Side-chain swaps in a nanobody against a SWIM-type domain-containing protein

Target, a SWIM-type domain-containing protein or one domain of it: MVKLKVSSQVRRKGYTIFKSNGVKIALETNERIHFNVKGENEEHFVIFDKKRKKFSCDCQFFALHEKPCSHIYAAYLFLKSSKRL

Starting nanobody, numbered sequentially along the chain: QVQLQESGGGLVQAGGSLRLSCAASGGTYSVPTMAWFRQAPGKAREFAAGISWRTGRTDYEDSVKGRFTISRDNAKNTMYLQMNSLKPEDTAVYYCAASPVELPRLRVPQEFYDYWGKGTQVTVSS

Folding the sequences together gives this model.
Amino acid sequence: MVKLKVSSQVRRKGYTIFKSNGVKIALETNERIHFNVKGENEEHFVIFDKKRKKFSCDCQFFALHEKPCSHIYAAYLFLKSSKRL
Amino acid sequence: QVQLQESGGGLVQAGGSLRLSCAASGGTYSVPTMAWFRQAPGKAREFAAGISWRTGRTDYEDSVKGRFTISRDNAKNTMYLQMNSLKPEDTAVYYCAASPVELPRLRVPQEFYDYWGKGTQVTVSS
Repeated sequence: MVKLKVSSQVRRKGYTIFKSNGVKIALETNERIHFNVKGENEEHFVIFDKKRKKFSCDCQFFALHEKPCSHIYAAYLFLKSSKRL
Repeated sequence: QVQLQESGGGLVQAGGSLRLSCAASGGTYSVPTMAWFRQAPGKAREFAAGISWRTGRTDYEDSVKGRFTISRDNAKNTMYLQMNSLKPEDTAVYYCAASPVELPRLRVPQEFYDYWGKGTQVTVSS
């Protein structure tokens, strides 16, 4: 089971993005799910690796910290709500 | 599964030129985004050049701008990297990479590219 440990701020921001329909699947392959996720200034790209059960995001927060950002959390909620996790 | 095969690597003297090729075949997905990454000895694999077929945009790592040119031949499903004015610092294994999605930014970490070739060695002697 995939679980994301995030701060309350990341959780709240991610939930807001998800609830406002800010998460869309751009393409799903056998190996990965590609998401477009709305951000404050621009759209961000999130990937979920199905085999490793890992998310990545192209945003600066993820690049610097390698920790789940609000965009990843939103994609996580999308997958969880769809019973795909 | 999309398969990528690089060719054109080799040994060249500083100041010389090489042209790398990446042939794409197989798979059920188009690959509108392609790139070259390189990995120097003891270093991480890093973006060198990228191209979007949908928009025609290109991007380059700063140290190769003006010397490297990325291009694509639609008829052959082949991407090229023309490397001019080569320096010893360009010595690396060069990897072809592709994404089945139109990436909003080309210069992104390797994780955002789904398909990879095995790499071709480029060695630039002084």

All structures and binding changes here were predicted by computation, and none was confirmed by measurement.

Round 1. The swap W53M replaced a CDR2 tryptophan that had no steady contact with the target. In the computational screen, it was predicted to strengthen binding, and it became the baseline. M53 made no steady contact either, but binder V101 gained packing against target A26, so any benefit was probably indirect.

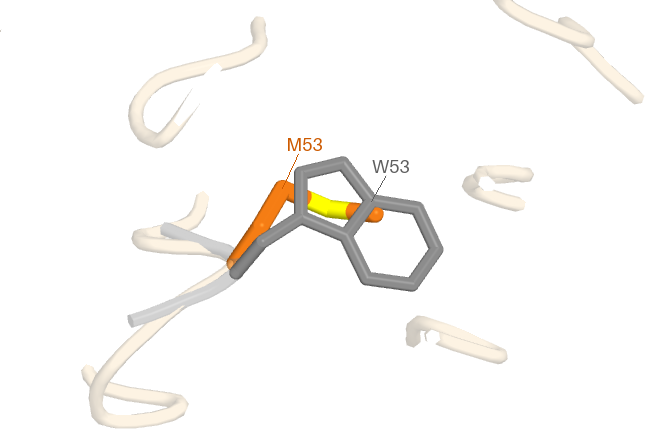
W53M, with the old side chain gray, the new one orange and no target residue (otherwise blue) near enough to draw. Here and below, any dashes link polar atoms that lie close in one sampled model; some don't hold up in repeat predictions, and the text doesn't count them.

Round 2. R105A and F112L came together in CDR3. In the baseline, R105 grazed target D58, while F112 rested on target F45, I47, S56, C57 and D58. Basically, the pair pushed predicted binding far downward. No reliable pose emerged. Losing either the charge or the ring could have been responsible.

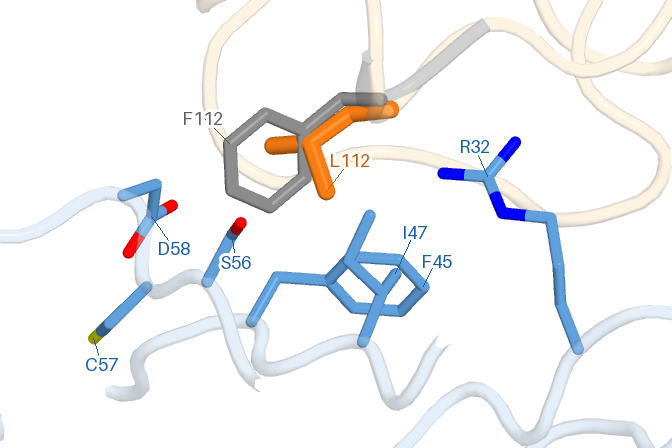
F112L, overlaid on the earlier pose, with target R32, F45, I47, S56, C57 and D58.

Round 3. R107K and Y113M changed two CDR3 residues: R107 had no lasting target contact, and Y113 brushed target R32. For this variant, predicted affinity fell relative to the baseline. K107 stayed clear of the target and M113 still brushed R32, so the contacts did not explain the loss.

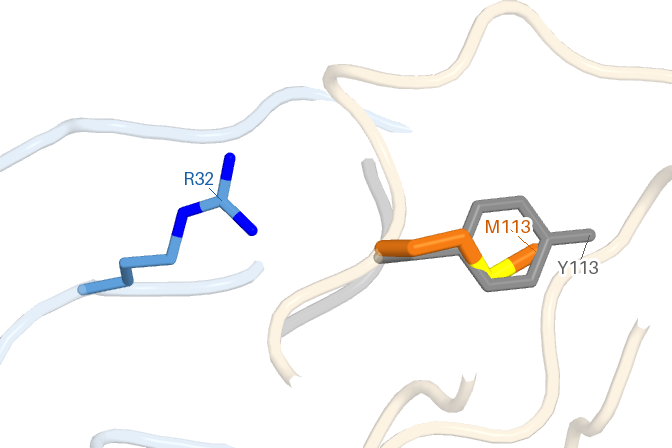
Y113M beside target R32.

Round 4. F112L alone replaced the ring lying across target F45, I47 and S56 through D58. With leucine there, affinity was expected to fall. L112 kept only F45 and I47, and binder V101 lost target A26. Binder V108 and P109 picked up target D58 and A63, while binder E111 came near the like-charged target E66. Leucine was probably too small to cover the ring's patch.

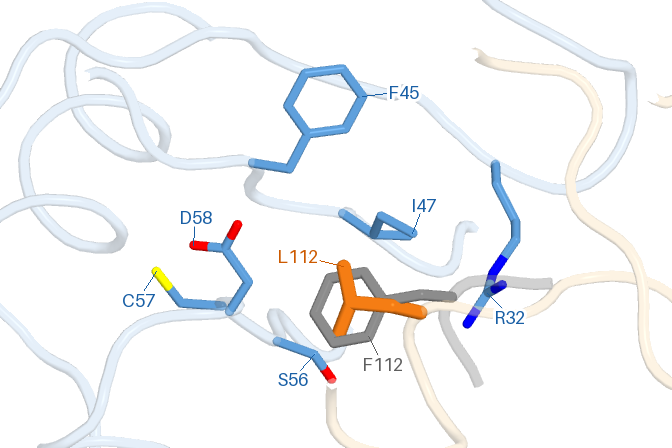
F112L with target R32, F45, I47, S56, C57 and D58.

Round 5. P104I replaced a CDR3 proline that sat against target F45. The screen predicted essentially unchanged binding, and the baseline stayed. I104 only skimmed target E43 and F45. Binder R105 and V108 settled on F45 and F112 reached target V46, but V101 lost A26 and F45. The gains and losses may have cancelled.

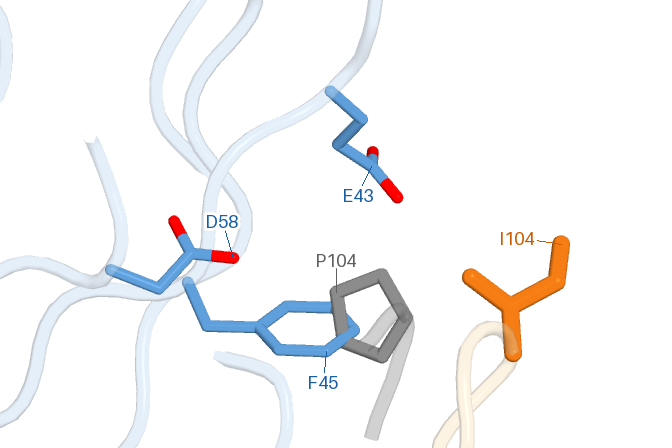
P104I with target E43, F45 and D58.

Round 6. P104D and R105K altered the proline on target F45 and the arginine at the edge of target D58. Together they drove predicted binding sharply down, and the complex could not be modelled with confidence. Aspartate might have been repelled by target E42, E43 and D58, or lysine might have been a poor substitute for arginine's broad charged group.

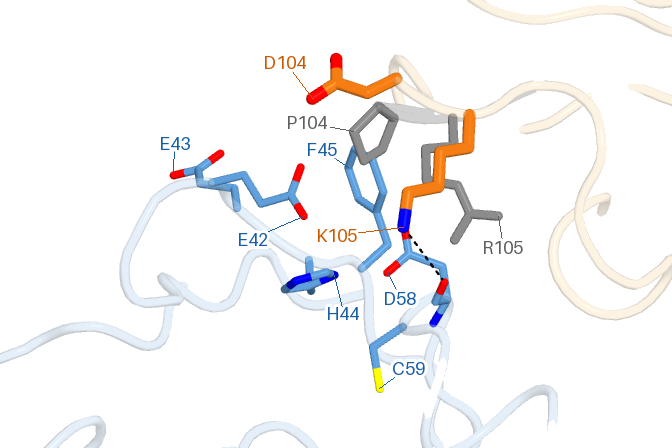
P104D and R105K with target E42, E43, H44, F45, D58 and C59.

Round 7. Y113E and Y115F changed CDR3 tyrosines that lightly touched target R32 and T29, respectively. Computed affinity for this variant dropped far below the baseline. Without a dependable pose, the cost of adding a charge could not be separated from that of removing the Y115 hydroxyl.

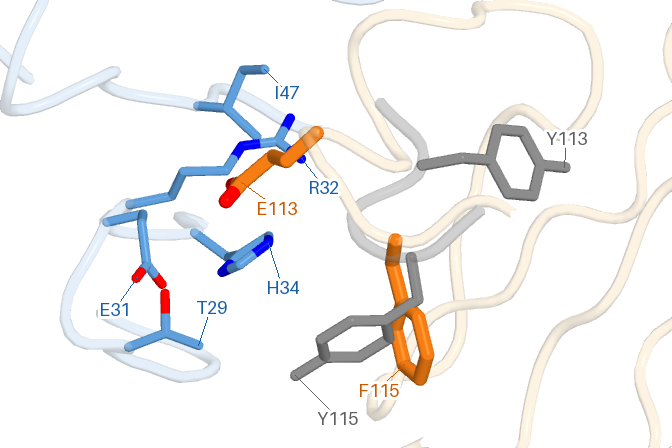
Y113E and Y115F, overlaid on the earlier pose, with target T29, E31, R32, H34 and I47.

Round 8. D114R reversed the charge of a CDR3 aspartate that lay against target R32, formed a salt bridge with it and hydrogen-bonded to target H34. A binder carrying it was expected to lose much of its affinity. Its placement was uncertain, plausibly because an attraction to R32 had become a repulsion.

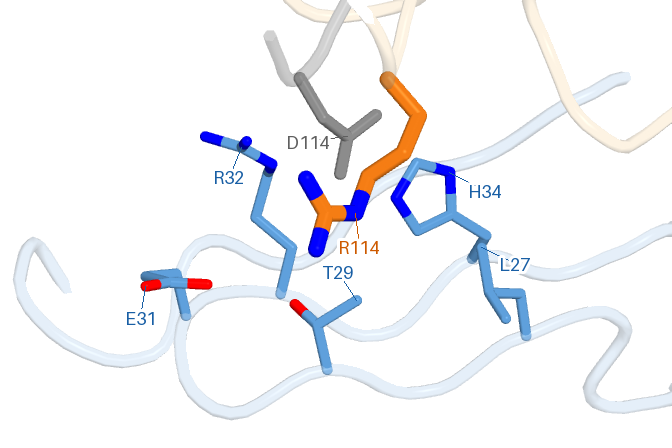
D114R with target L27, T29, E31, R32 and H34.

Round 9. Y113R replaced the tyrosine that brushed target R32. In the screen, it was predicted to weaken binding greatly, and no trustworthy pose was found. Repulsion from R32 was possible, but the variants with methionine and glutamate had also lost ground, hinting that the tyrosine itself helped support the loop.

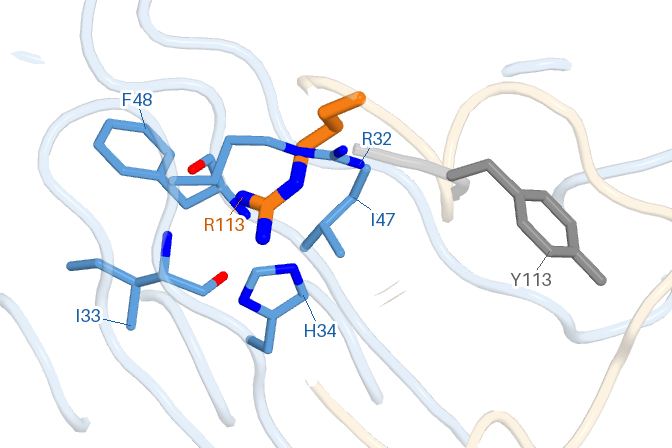
Y113R, overlaid on the earlier pose, with target R32, I33, H34, I47 and F48.

Round 10. Y113P put proline in place of the same tyrosine beside target R32. This pushed modelled binding downward, even though the backbones of binder P113 and F112 both gained hydrogen bonds to R32. Those bonds apparently did not make up for removing the aromatic side chain or constraining the backbone.

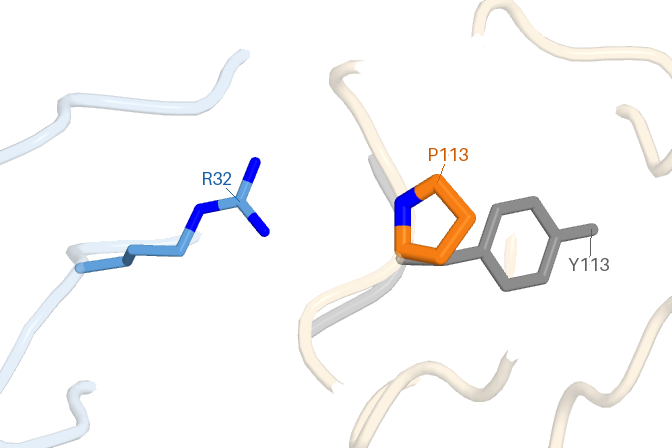
Y113P beside target R32.

Round 11. E111Q neutralized a CDR3 glutamate whose backbone hydrogen-bonded to target R32. Predicted affinity rose, and the variant became the baseline, retaining M53. Q111 kept the backbone bond and added a hydrogen bond to target S56. An amide can donate hydrogen bonds where a carboxylate cannot, and shedding the charge may also have suited a surface bearing D58 and E66.

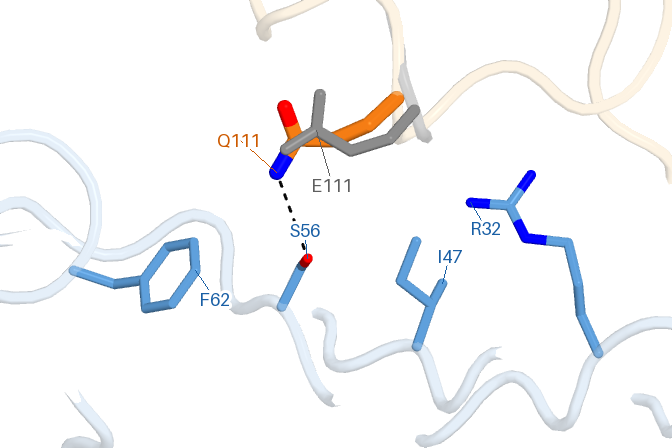
E111Q with target R32, I47, S56 and F62.

Round 12. P104K and R105E replaced the proline against target F45 and the arginine that grazed target D58. With both in place, affinity was expected to fall steeply. The model did not settle on a pose. Glutamate near target E42 and D58 was a plausible cause, though the lysine could have contributed.

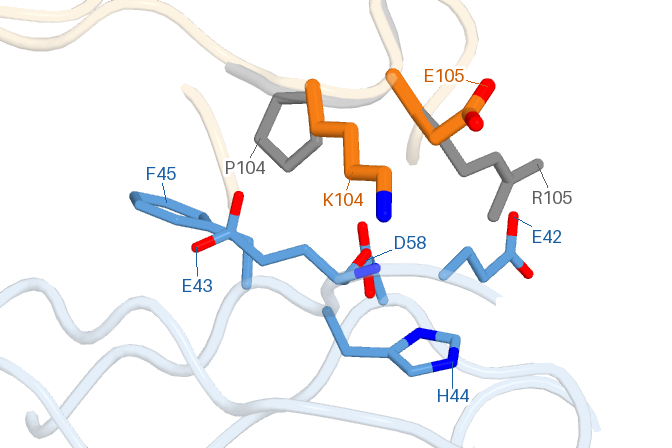
P104K and R105E, overlaid on the earlier pose, with target E42, E43, H44, F45 and D58.

Round 13. R107K alone changed an arginine with no steady hold on the target. The screen predicted about the same binding, and the swap was not kept. K107 also stayed off the target. This pointed to Y113M as the likelier cause of the loss in round 3, although the baseline had since changed.

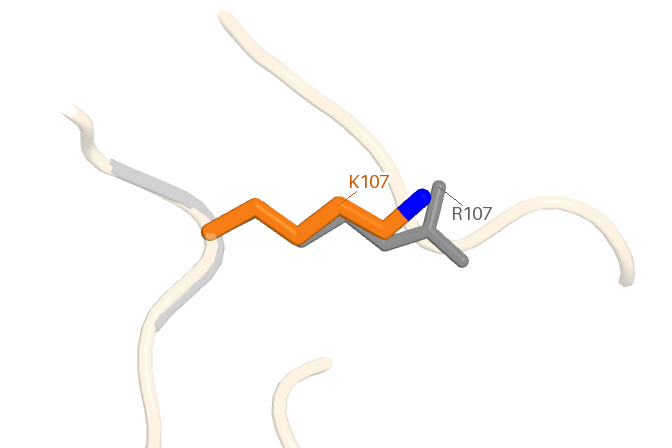
R107K, with no target residue near enough to draw.

Round 14. L103W enlarged a CDR3 leucine that rested on target F45. Basically, it sent predicted binding far downward. W103 touched both target H34 and F45, and binder R105 and V108 gained F45, but V101 lost it. The bulky ring may have crowded its neighbours into a poorer fit despite the added contacts.

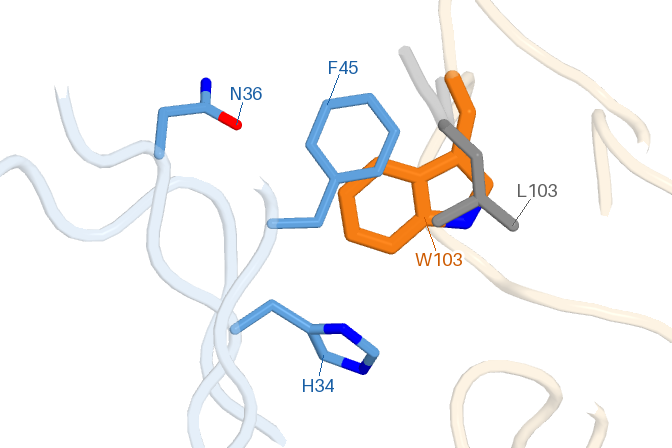
L103W with target H34, N36 and F45.

Round 15. V101I lengthened a CDR3 valine nestled against target A26, L27, H34 and F45. For this variant, computed affinity fell far below the baseline. I101 retained only L27 and H34. The site seemed too tight for even one extra carbon.

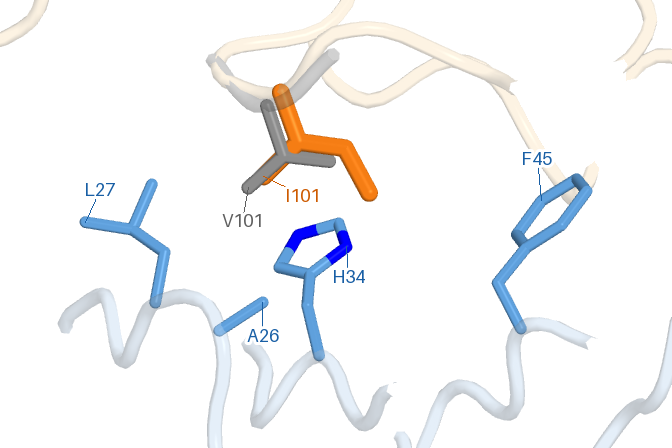
V101I with target A26, L27, H34 and F45.

Round 16. D114Y replaced the aspartate that paired with target R32 and hydrogen-bonded to target H34. With tyrosine there, affinity was expected to drop heavily, and no convincing pose remained. Since a neutral residue had now fared badly as well as a positive one, the small carboxylate itself probably mattered.

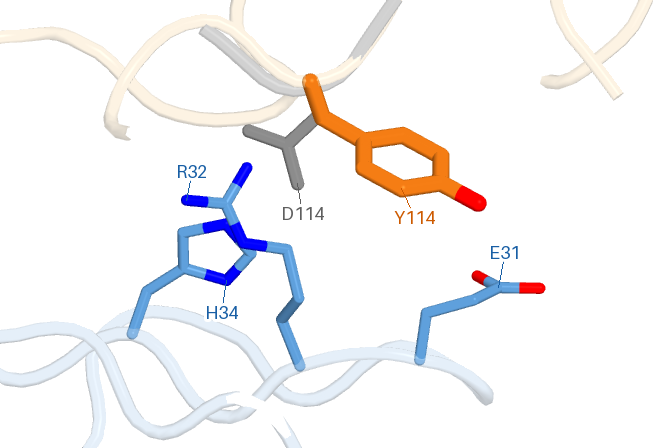
D114Y, overlaid on the earlier pose, with target E31, R32 and H34.

Round 17. V31T changed a CDR1 valine with no steady target contact, and P104S replaced the proline on target F45. The screen predicted stronger binding, and both joined M53 and Q111 in the baseline. T31 stayed off the target, and S104 skimmed target E43 and F45. Binder Y29 gained a hydrogen bond to the backbone of target N30, while R105 and V108 gained F45 and V101 lost it. Similar repacking had brought no gain with P104I, and neither swap could be credited alone.

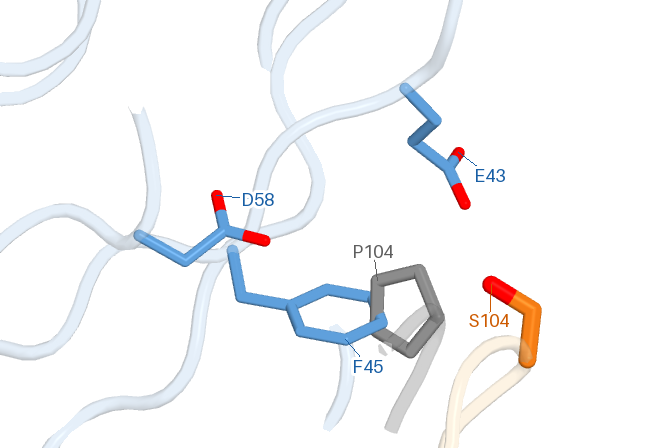
P104S with target E43, F45 and D58.

Round 18. S104W and F112Y enlarged the serine skimming target E43 and F45 and added a hydroxyl to the ring on target F45 through I47 and S56 through D58. The pair pushed predicted binding steeply down and left the pose unresolved. Either tryptophan's bulk or a buried hydroxyl could have disrupted the fit.

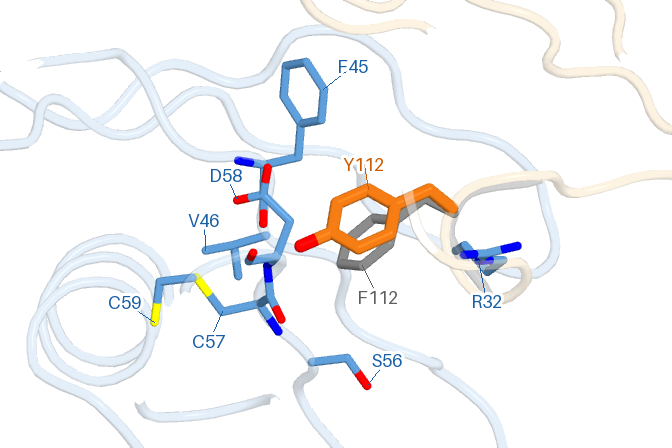
F112Y, overlaid on the earlier pose, with target R32, F45, V46, S56, C57, D58 and C59.

The best design came from round 17 and carried V31T, W53M, P104S and E111Q. It had a confidently modelled interface and was predicted to bind far better than the start.

Final nanobody: QVQLQESGGGLVQAGGSLRLSCAASGGTYSTPTMAWFRQAPGKAREFAAGISMRTGRTDYEDSVKGRFTISRDNAKNTMYLQMNSLKPEDTAVYYCAASPVELSRLRVPQQFYDYWGKGTQVTVSS

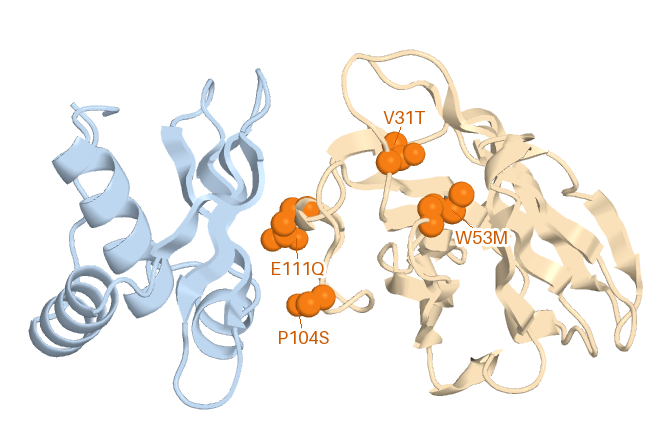
The final complex, with the target pale blue, the binder pale orange and side chains that differ from the start as orange spheres.

The predictions favored a CDR3 fitted closely to the target's strands. Binder F112 covered target F45 through I47 and S56 through D58, and phenylalanine suited that patch better than leucine. Compact hydrophobic residues were preferred at binder V101, against target A26, L27 and H34, and at binder L103, against target F45. Binder P100, V108 and Y29 added packing on target L27, F45 and T29, respectively.

Around this core, the models favored aspartate at binder 114 for target R32 and H34. Arginine at binder 105 formed salt bridges with target E42 and D58 in the final model, though it was never swapped alone. Neutral glutamine was preferred at binder 111, where it ended up against target I47 with its backbone bound to R32; its S56 bond did not persist.

The predictions argued against enlarging binder V101 or L103, shrinking F112, removing the D114 carboxylate, or replacing Y113 despite its slight contact. Binder 104 tolerated serine or isoleucine, while charged residues and tryptophan there appeared only in poorly performing pairs.